# Designing a minibinder for a Rap1a/Tai family immunity protein

The target is a Rap1a/Tai family immunity protein from Rhizobium.

Target sequence: MKRWGLALVAAMTASTAQAGFFNGNDLYKNCTQSGSNSFMTGYVSGWVDKWQFDSYHVGEAARQKNKQSAPNADLMVEMVFLGVAIEGDICMPEKATAGQVADVFCKYLKDNPAQRAESGNMLLGKALAASFSCSN

Starting binder: MREEIKRYARESFPDKEARERLIRRLKRFFKKVIDDEDVDSFLSALESLFERYKDPDSEEARLAAIMYEALEEYKAER

All structures and effects described here come from computation, and none was measured in an experiment.

## Round 1

In the starting binder, our first reference, R24 grazes target S135 and V33 meets target G59 and R63. F42 rests on target N66, M76 and V80, and L49 on target A73, D74 and V77. What does R24E+V33T+F42Y+L49E do?

Result: The combination is expected to hurt. Y42 hydrogen-bonds to target N66 but leaves V80, while E49 loses target V77 and brings its negative charge near D74. Repulsion and lost hydrophobic contact are plausible causes, although no replacement is tested alone.

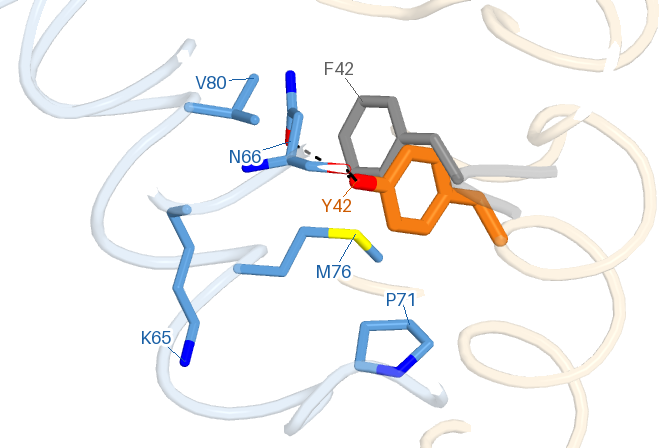
F42Y beside target N66, M76 and V80, with the old side chain gray, the new one orange and target residues blue. The close-ups each come from a single predicted structure, whose polar contacts are dashed; a bond that most other predictions lack is treated as absent in the text.

## Round 2

Binder V33 touches target G59 and bonds through its backbone to target R63, Y53 brushes target D74, and M67 covers target V77, V80 and F81. How does the conservative set V33I+Y53F+M67L fare?

Result: It is expected to hurt. I33 shifts to target A62 and N66, F53 has no lasting contact, and L67 keeps the methionine's partners. These modest changes do not clearly explain the loss.

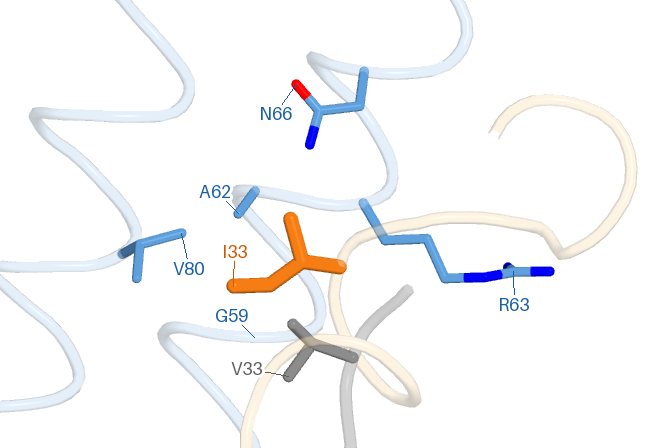
V33I among target G59, A62, R63 and N66.

## Round 3

Binder R28 forms a salt bridge with target E87 and lies against target C91 and C134. A64 has no regular partner, and I66 just reaches target F81. What follows from R28L+A64R+I66L?

Result: These replacements are expected to hurt. L28 retains only target C134, and L66 falls out of contact. R64 gains a salt bridge with target D74 and packing on V77, which may be too little to repay the lost pairing with target E87.

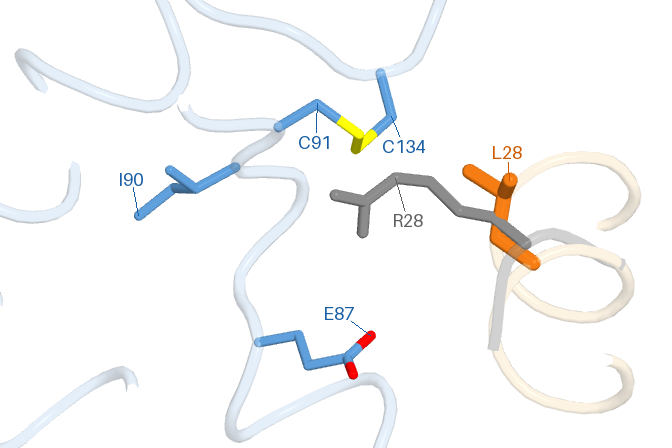
R28L near target E87, C91 and C134.

## Round 4

L26, in the binder's second helix, leans on target F81. What happens with L26P alone?

Result: Proline is expected to hurt here. It only skims target V80, F81 and V84, while binder E60 picks up target M1. Proline lacks the backbone NH that a helix uses for hydrogen bonding, so helix strain probably adds to the thinner packing.

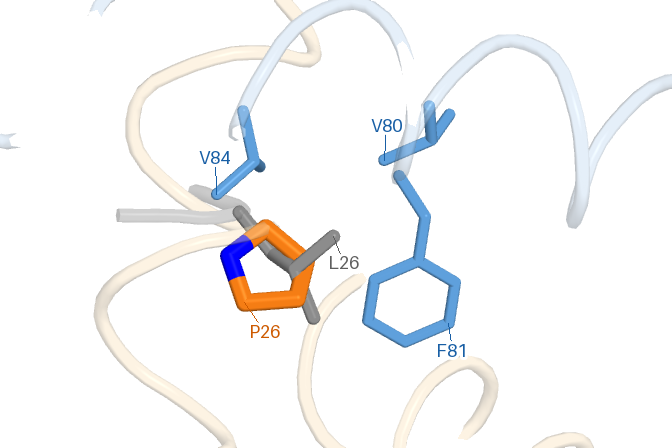
L26P facing target V80, F81 and V84.

## Round 5

Binder V33 contacts target G59 and R63, and D38 lightly touches target N66 and K67. L49 sits on target A73, D74 and V77, and M67 on target V77, V80 and F81. Where does V33G+D38T+L49K+M67W lead?

Result: This set is expected to hurt badly. The binder can no longer be placed reliably, so its new contacts are unknown. Glycine may loosen the second helix, and tryptophan may be too bulky for its site.

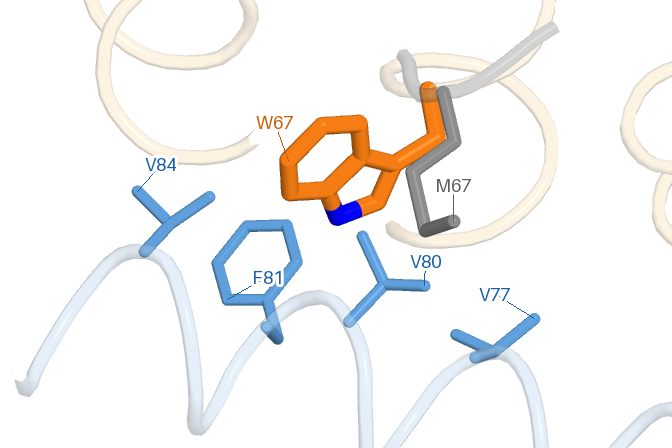
M67W, overlaid on the reference pose, with target V77, V80 and F81.

## Round 6

Binder F29 spans target V80, G83, V84 and E87, while K32 engages target R63 and E87. R52 pairs with target D74, and L63 touches target V77 and F81. How does F29M+K32R+R52K+L63I compare?

Result: It is expected to make little difference, and the reference stays. M29 keeps target V80, G83 and V84, R32 keeps the lysine's partners, and I63 meets target W4, L8 and F81. K52 loses the salt bridge, but binder R28 gains one with target D89, so gains and losses may cancel.

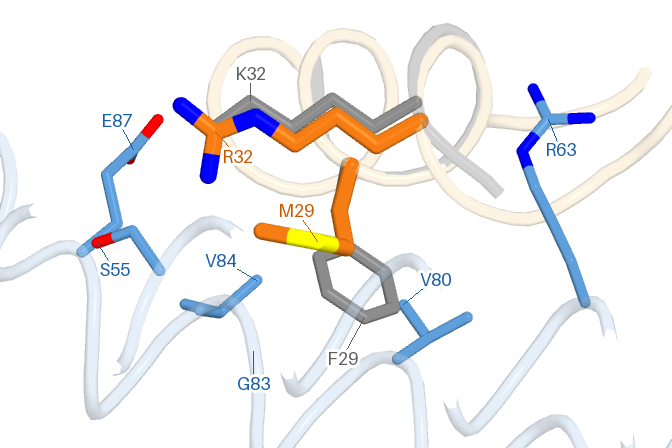
F29M+K32R with target R63, V80, V84 and E87, the old binder overlaid on the new pose.

## Round 7

Binder L26 rests against target F81, whereas A45 and Y53 only graze target A73 and D74, respectively. What is the effect of L26R+A45G+Y53K?

Result: The trio is expected to hurt severely, and no dependable complex emerges. A likely contributor is arginine's charge facing a hydrophobic surface, although glycine could also weaken the binder's third helix.

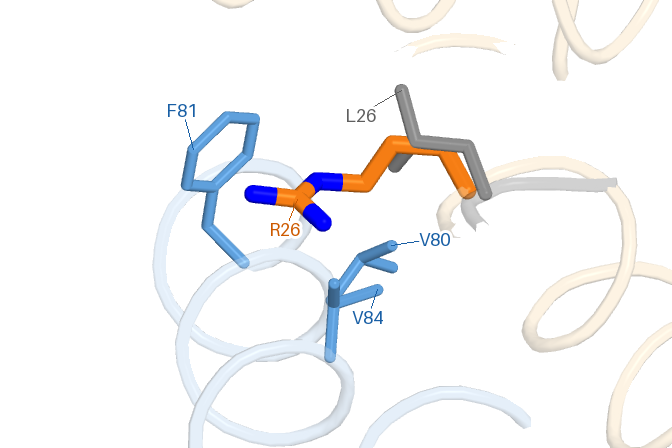
L26R, superimposed on the reference pose, beside target V80, F81 and V84.

## Round 8

Binder R25 lies on target V84 and hydrogen-bonds to its backbone. L49 contacts target A73, D74 and V77, and M67 contacts target V77, V80 and F81. What comes of R25H+L49F+M67K?

Result: Together they are expected to hurt greatly, leaving the binder's position uncertain. Lysine would put a charge against nonpolar side chains, and histidine may be too short to keep the hydrogen bond. Their shares cannot be separated.

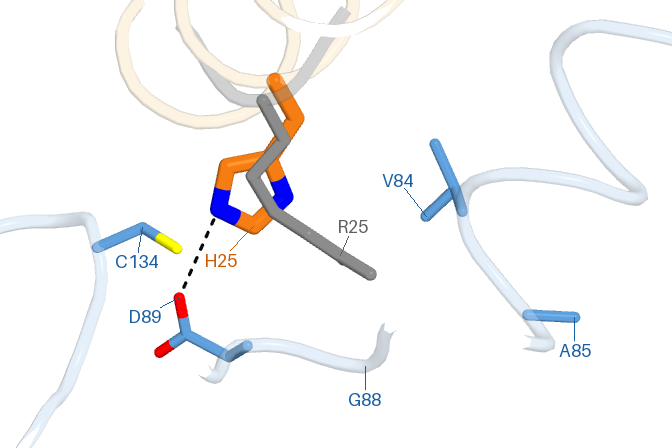
R25H near target V84, A85 and D89.

## Round 9

Binder M67 lays its flexible side chain across target V77, V80 and F81. What if the only replacement is M67R?

Result: Even alone, it is expected to hurt severely, with no trustworthy placement of the binder. Burying arginine here would strip water from its charge with little in return, which suggests that this position needs a nonpolar side chain.

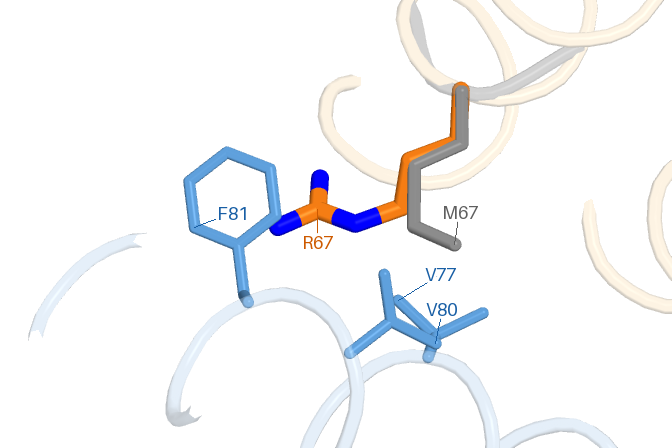
M67R, set onto the reference pose, with target V77, V80 and F81.

## Round 10

The ring of binder F29 touches target V80, G83, V84 and E87. How does F29L do?

Result: Leucine is expected to hurt. It holds target G83 and V84 but loses V80 and E87. Its shorter, branched shape probably cannot span the site, whereas the methionine of round 6 still reaches target V80.

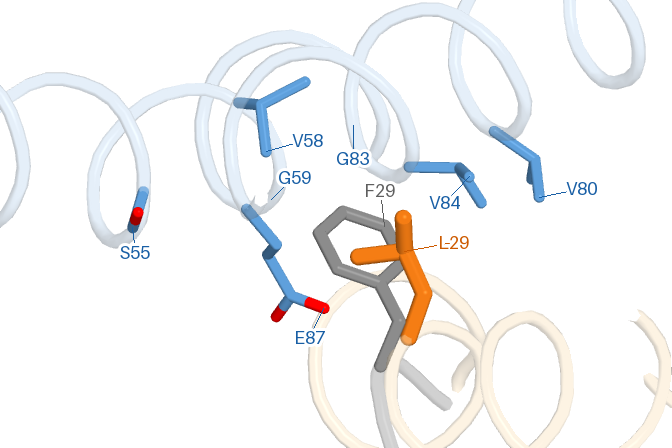
F29L among target V80, G83, V84 and E87.

## Round 11

Binder F29 is still in place against target V80, G83, V84 and E87. How does F29Q do?

Result: Glutamine is expected to help, and this design becomes the reference. Q29 keeps target V80, G83 and V84 and adds a hydrogen bond to the backbone of G83. Binder R28 also gains a salt bridge with target D89. Glycine leaves its backbone accessible, so the likely advantage is a side chain that both spans the site and offers a polar tip.

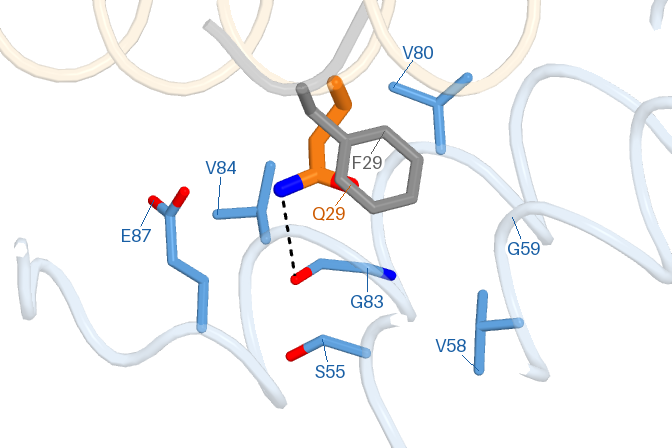
F29Q among target V80, G83, V84 and E87.

## Round 12

In the new reference, binder F30 touches target V80, and V33 nestles against target G59, A62 and M76. R52 pairs with target D74, while Y53 has no stable partner. What does F30K+V33P+R52I+Y53W bring?

Result: It is expected to hurt a great deal, and the modelled complex is too uncertain to show contacts. A helical proline, a charge beside target V80 and a removed salt bridge could each contribute.

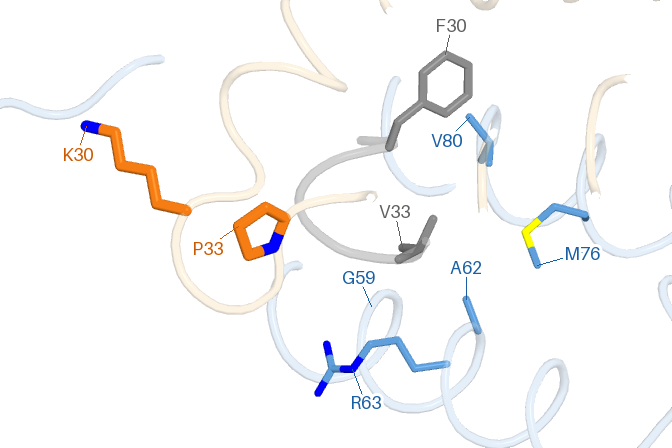
F30K+V33P, overlaid on the reference pose, with target G59, A62, M76 and V80.

## Round 13

Binder R28 now bridges to target E87 and D89 and touches C134. E37 has no regular contact, L46 brushes target A73 and V77, and L63 meets target F81. What about R28Q+E37L+L46V+L63A?

Result: The change is expected to hurt heavily. Q28 only grazes target E87 and C91, and V46 only target V77. L37 gains target N66, and A63 still reaches target F81. Losing the arginine's salt bridges is the likeliest cause, in line with round 3, though smaller side chains at binder positions 46 and 63 might also loosen the fold.

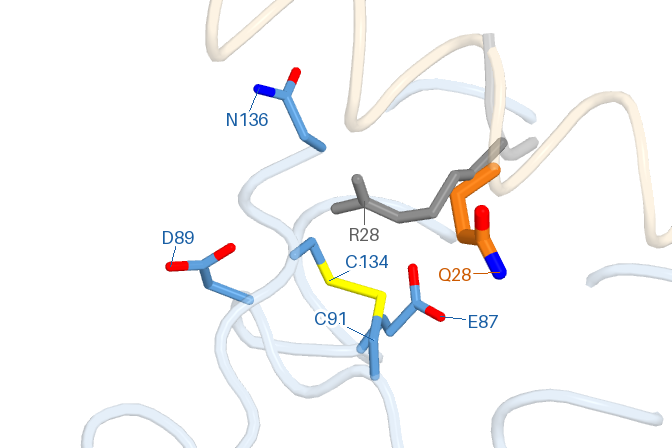
R28Q beside target E87, D89, C91 and C134.

## Round 14

Binder K31 and D38 make no lasting contact with the target, and L63 lies against target F81. How does K31A+D38E+L63K turn out?

Result: This combination is expected to help, and all three replacements enter the reference. K63 keeps target F81 and adds a salt bridge with target E78, the longer E38 hydrogen-bonds to target N66, and A31 stays out of contact. Lysine may suit the edge of the hydrophobic patch, where its stem can pack while its tip finds an acid. The gain belongs to the set as a whole.

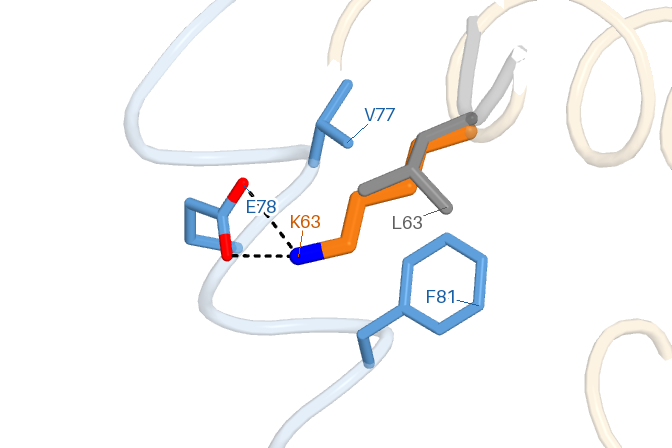
L63K with target V77, E78 and F81.

## Round 15

Binder L26 now covers target F81 and V84. K32 lightly touches target R63 and E87, as Y53 does target D74. What is the outcome of L26I+K32D+Y53E?

Result: The set is expected to hurt. I26 trades target V84 for V80, D32 makes faint contacts that include target E60, and E53 has no steady partner. Despite new contacts near target E87 and C134, binder Q29 loses target V84 and binder E38 its bond to target N66. The binder may be settling into a slightly poorer fit.

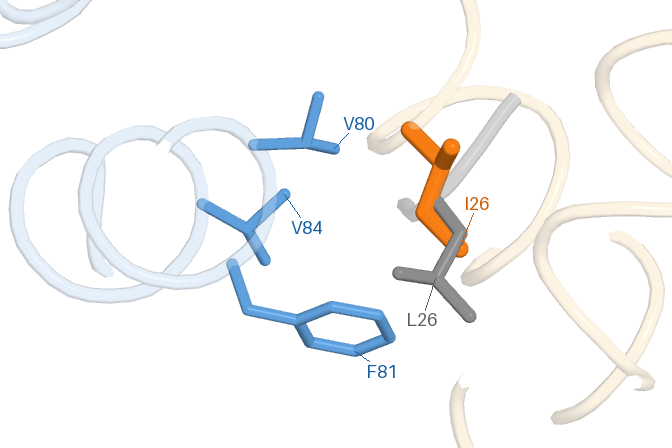
L26I facing target V80, F81 and V84.

## Round 16

Binder R25 bonds to the backbone of target V84, and R28 pairs with target E87 and D89. L22 skims target F81 and V84, and I66 skims target F81. What happens with L22F+R25G+R28E+I66L?

Result: These replacements are expected to hurt sharply. F22 and L66 pack against target V84 and F81, respectively, but G25 hardly reaches the target and E28 sits near the like-charged target E87. Binder Q29 also loses its hydrogen bond. Charge reversal is a probable cause, perhaps compounded by glycine in the helix.

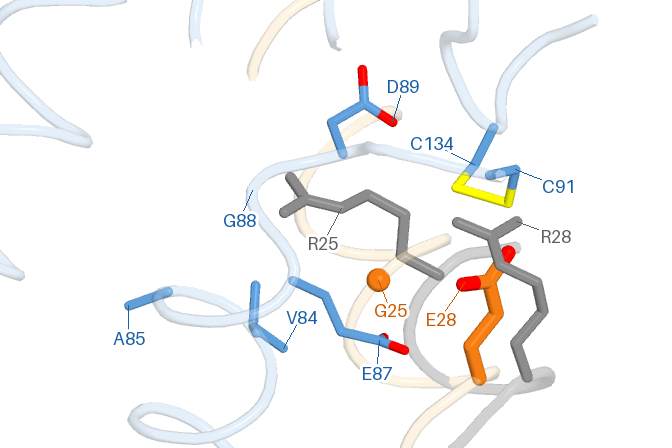
R25G+R28E near target V84, E87, D89 and C134.

## Round 17

Binder R21 pairs with target D89, and R25 touches target V84 and D89, bonding to the former's backbone. F42 rests on target M76, and M67 on target V77, V80 and F81. Where does R21K+R25A+F42N+M67F lead?

Result: It is expected to help, and the whole set is carried into the reference. K21 preserves the salt bridge, A25 still touches target V84, N42 hydrogen-bonds to target N66, and F67 covers target V77 and V80. Binder I34, L46 and I66 gain target M76, A73 and F81, respectively. This broader packing may outweigh the loss of the R25 hydrogen bond and of binder R52's bridge to target D74.

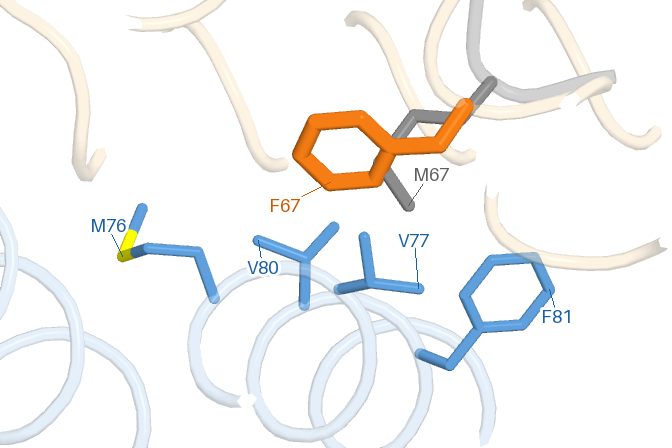
M67F among target M76, V77, V80 and F81.

## Round 18

Binder V33 contacts target G59, A62 and N66, and S41 grazes target P71. L49 sits on target A73 and D74, and F67 on target V77 and V80. How does V33L+S41F+L49F+F67L fare?

Result: The combination is expected to hurt. L33 reaches target V80, F41 packs against target P71, F49 adds target V77 and L67 adds target F81. However, binder E38 and N42 both lose their hydrogen bonds to target N66, which the extra packing apparently fails to offset.

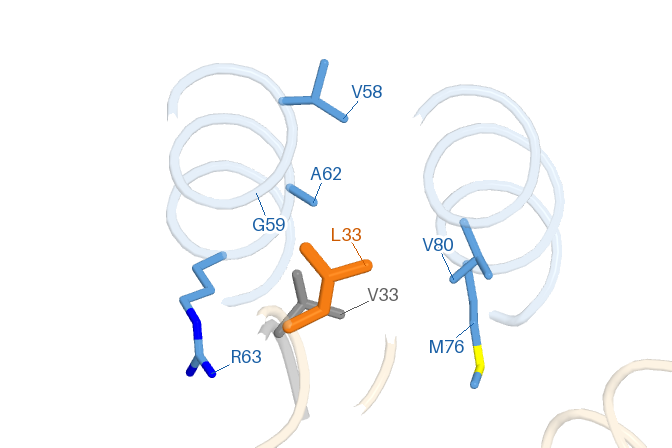
V33L beside target G59, A62, R63 and V80.

## Round 19

Binder F30 brushes target V80, N42 bonds to target N66, L49 touches target A73 and D74, and K63 lies on target F81. What does F30I+N42L+L49V+K63I do?

Result: It is expected to hurt. I30 packs against target V80, L42 against target A73 and M76, and I63 against target F81, but V49 loses contact. The hydrogen bonds from binder positions 42 and 29 both vanish, again suggesting that added hydrophobic contact is a poor trade for them.

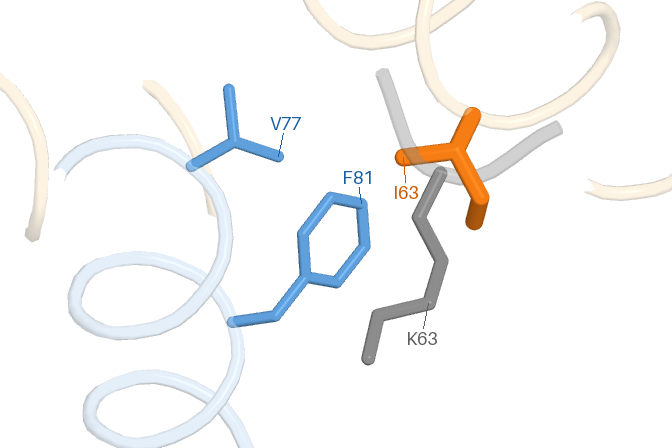
K63I with target V77 and F81.

## What the target asks of a binder

The best design is the reference from round 17, carrying R21K+R25A+F29Q+K31A+D38E+F42N+L63K+M67F. Relative to the start, these replacements together are expected to help greatly.

Final binder: MREEIKRYARESFPDKEAREKLIRALKRQFAKVIDDEEVDSNLSALESLFERYKDPDSEEARKAAIFYEALEEYKAER

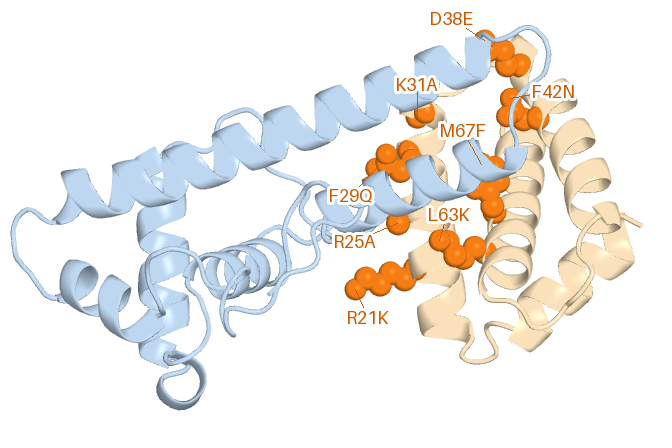
The final complex, with the target pale blue, the binder pale orange and side chains that differ from the start as orange spheres.

The predictions favor a hydrophobic center over target V77, V80, F81 and V84, supplied by binder L26 and F67 with support from L22, A25 and I66. Beside it, they favor glutamine at binder position 29, bonding to the backbone of target G83. That is the only gain traced to a single replacement.

Around this center, they favor matched polar partners, though the evidence comes from combined replacements. Binder K21 and R28 offer positive charge to target D89 and E87, binder D35 and E38 offer negative charge to target K67, and binder E38 and N42 hydrogen-bond to target N66. The best design also keeps the medium-sized nonpolar V33 and L49, and rests K63 on target F81.

The predictions most directly disfavor arginine at binder position 67, proline at 26 and leucine at 29. Less directly, they argue against other charges in the hydrophobic center, glycine in the contacting helices, removing R28, placing acids next to target D74 or E87, and giving up hydrogen bonds for extra hydrophobic bulk.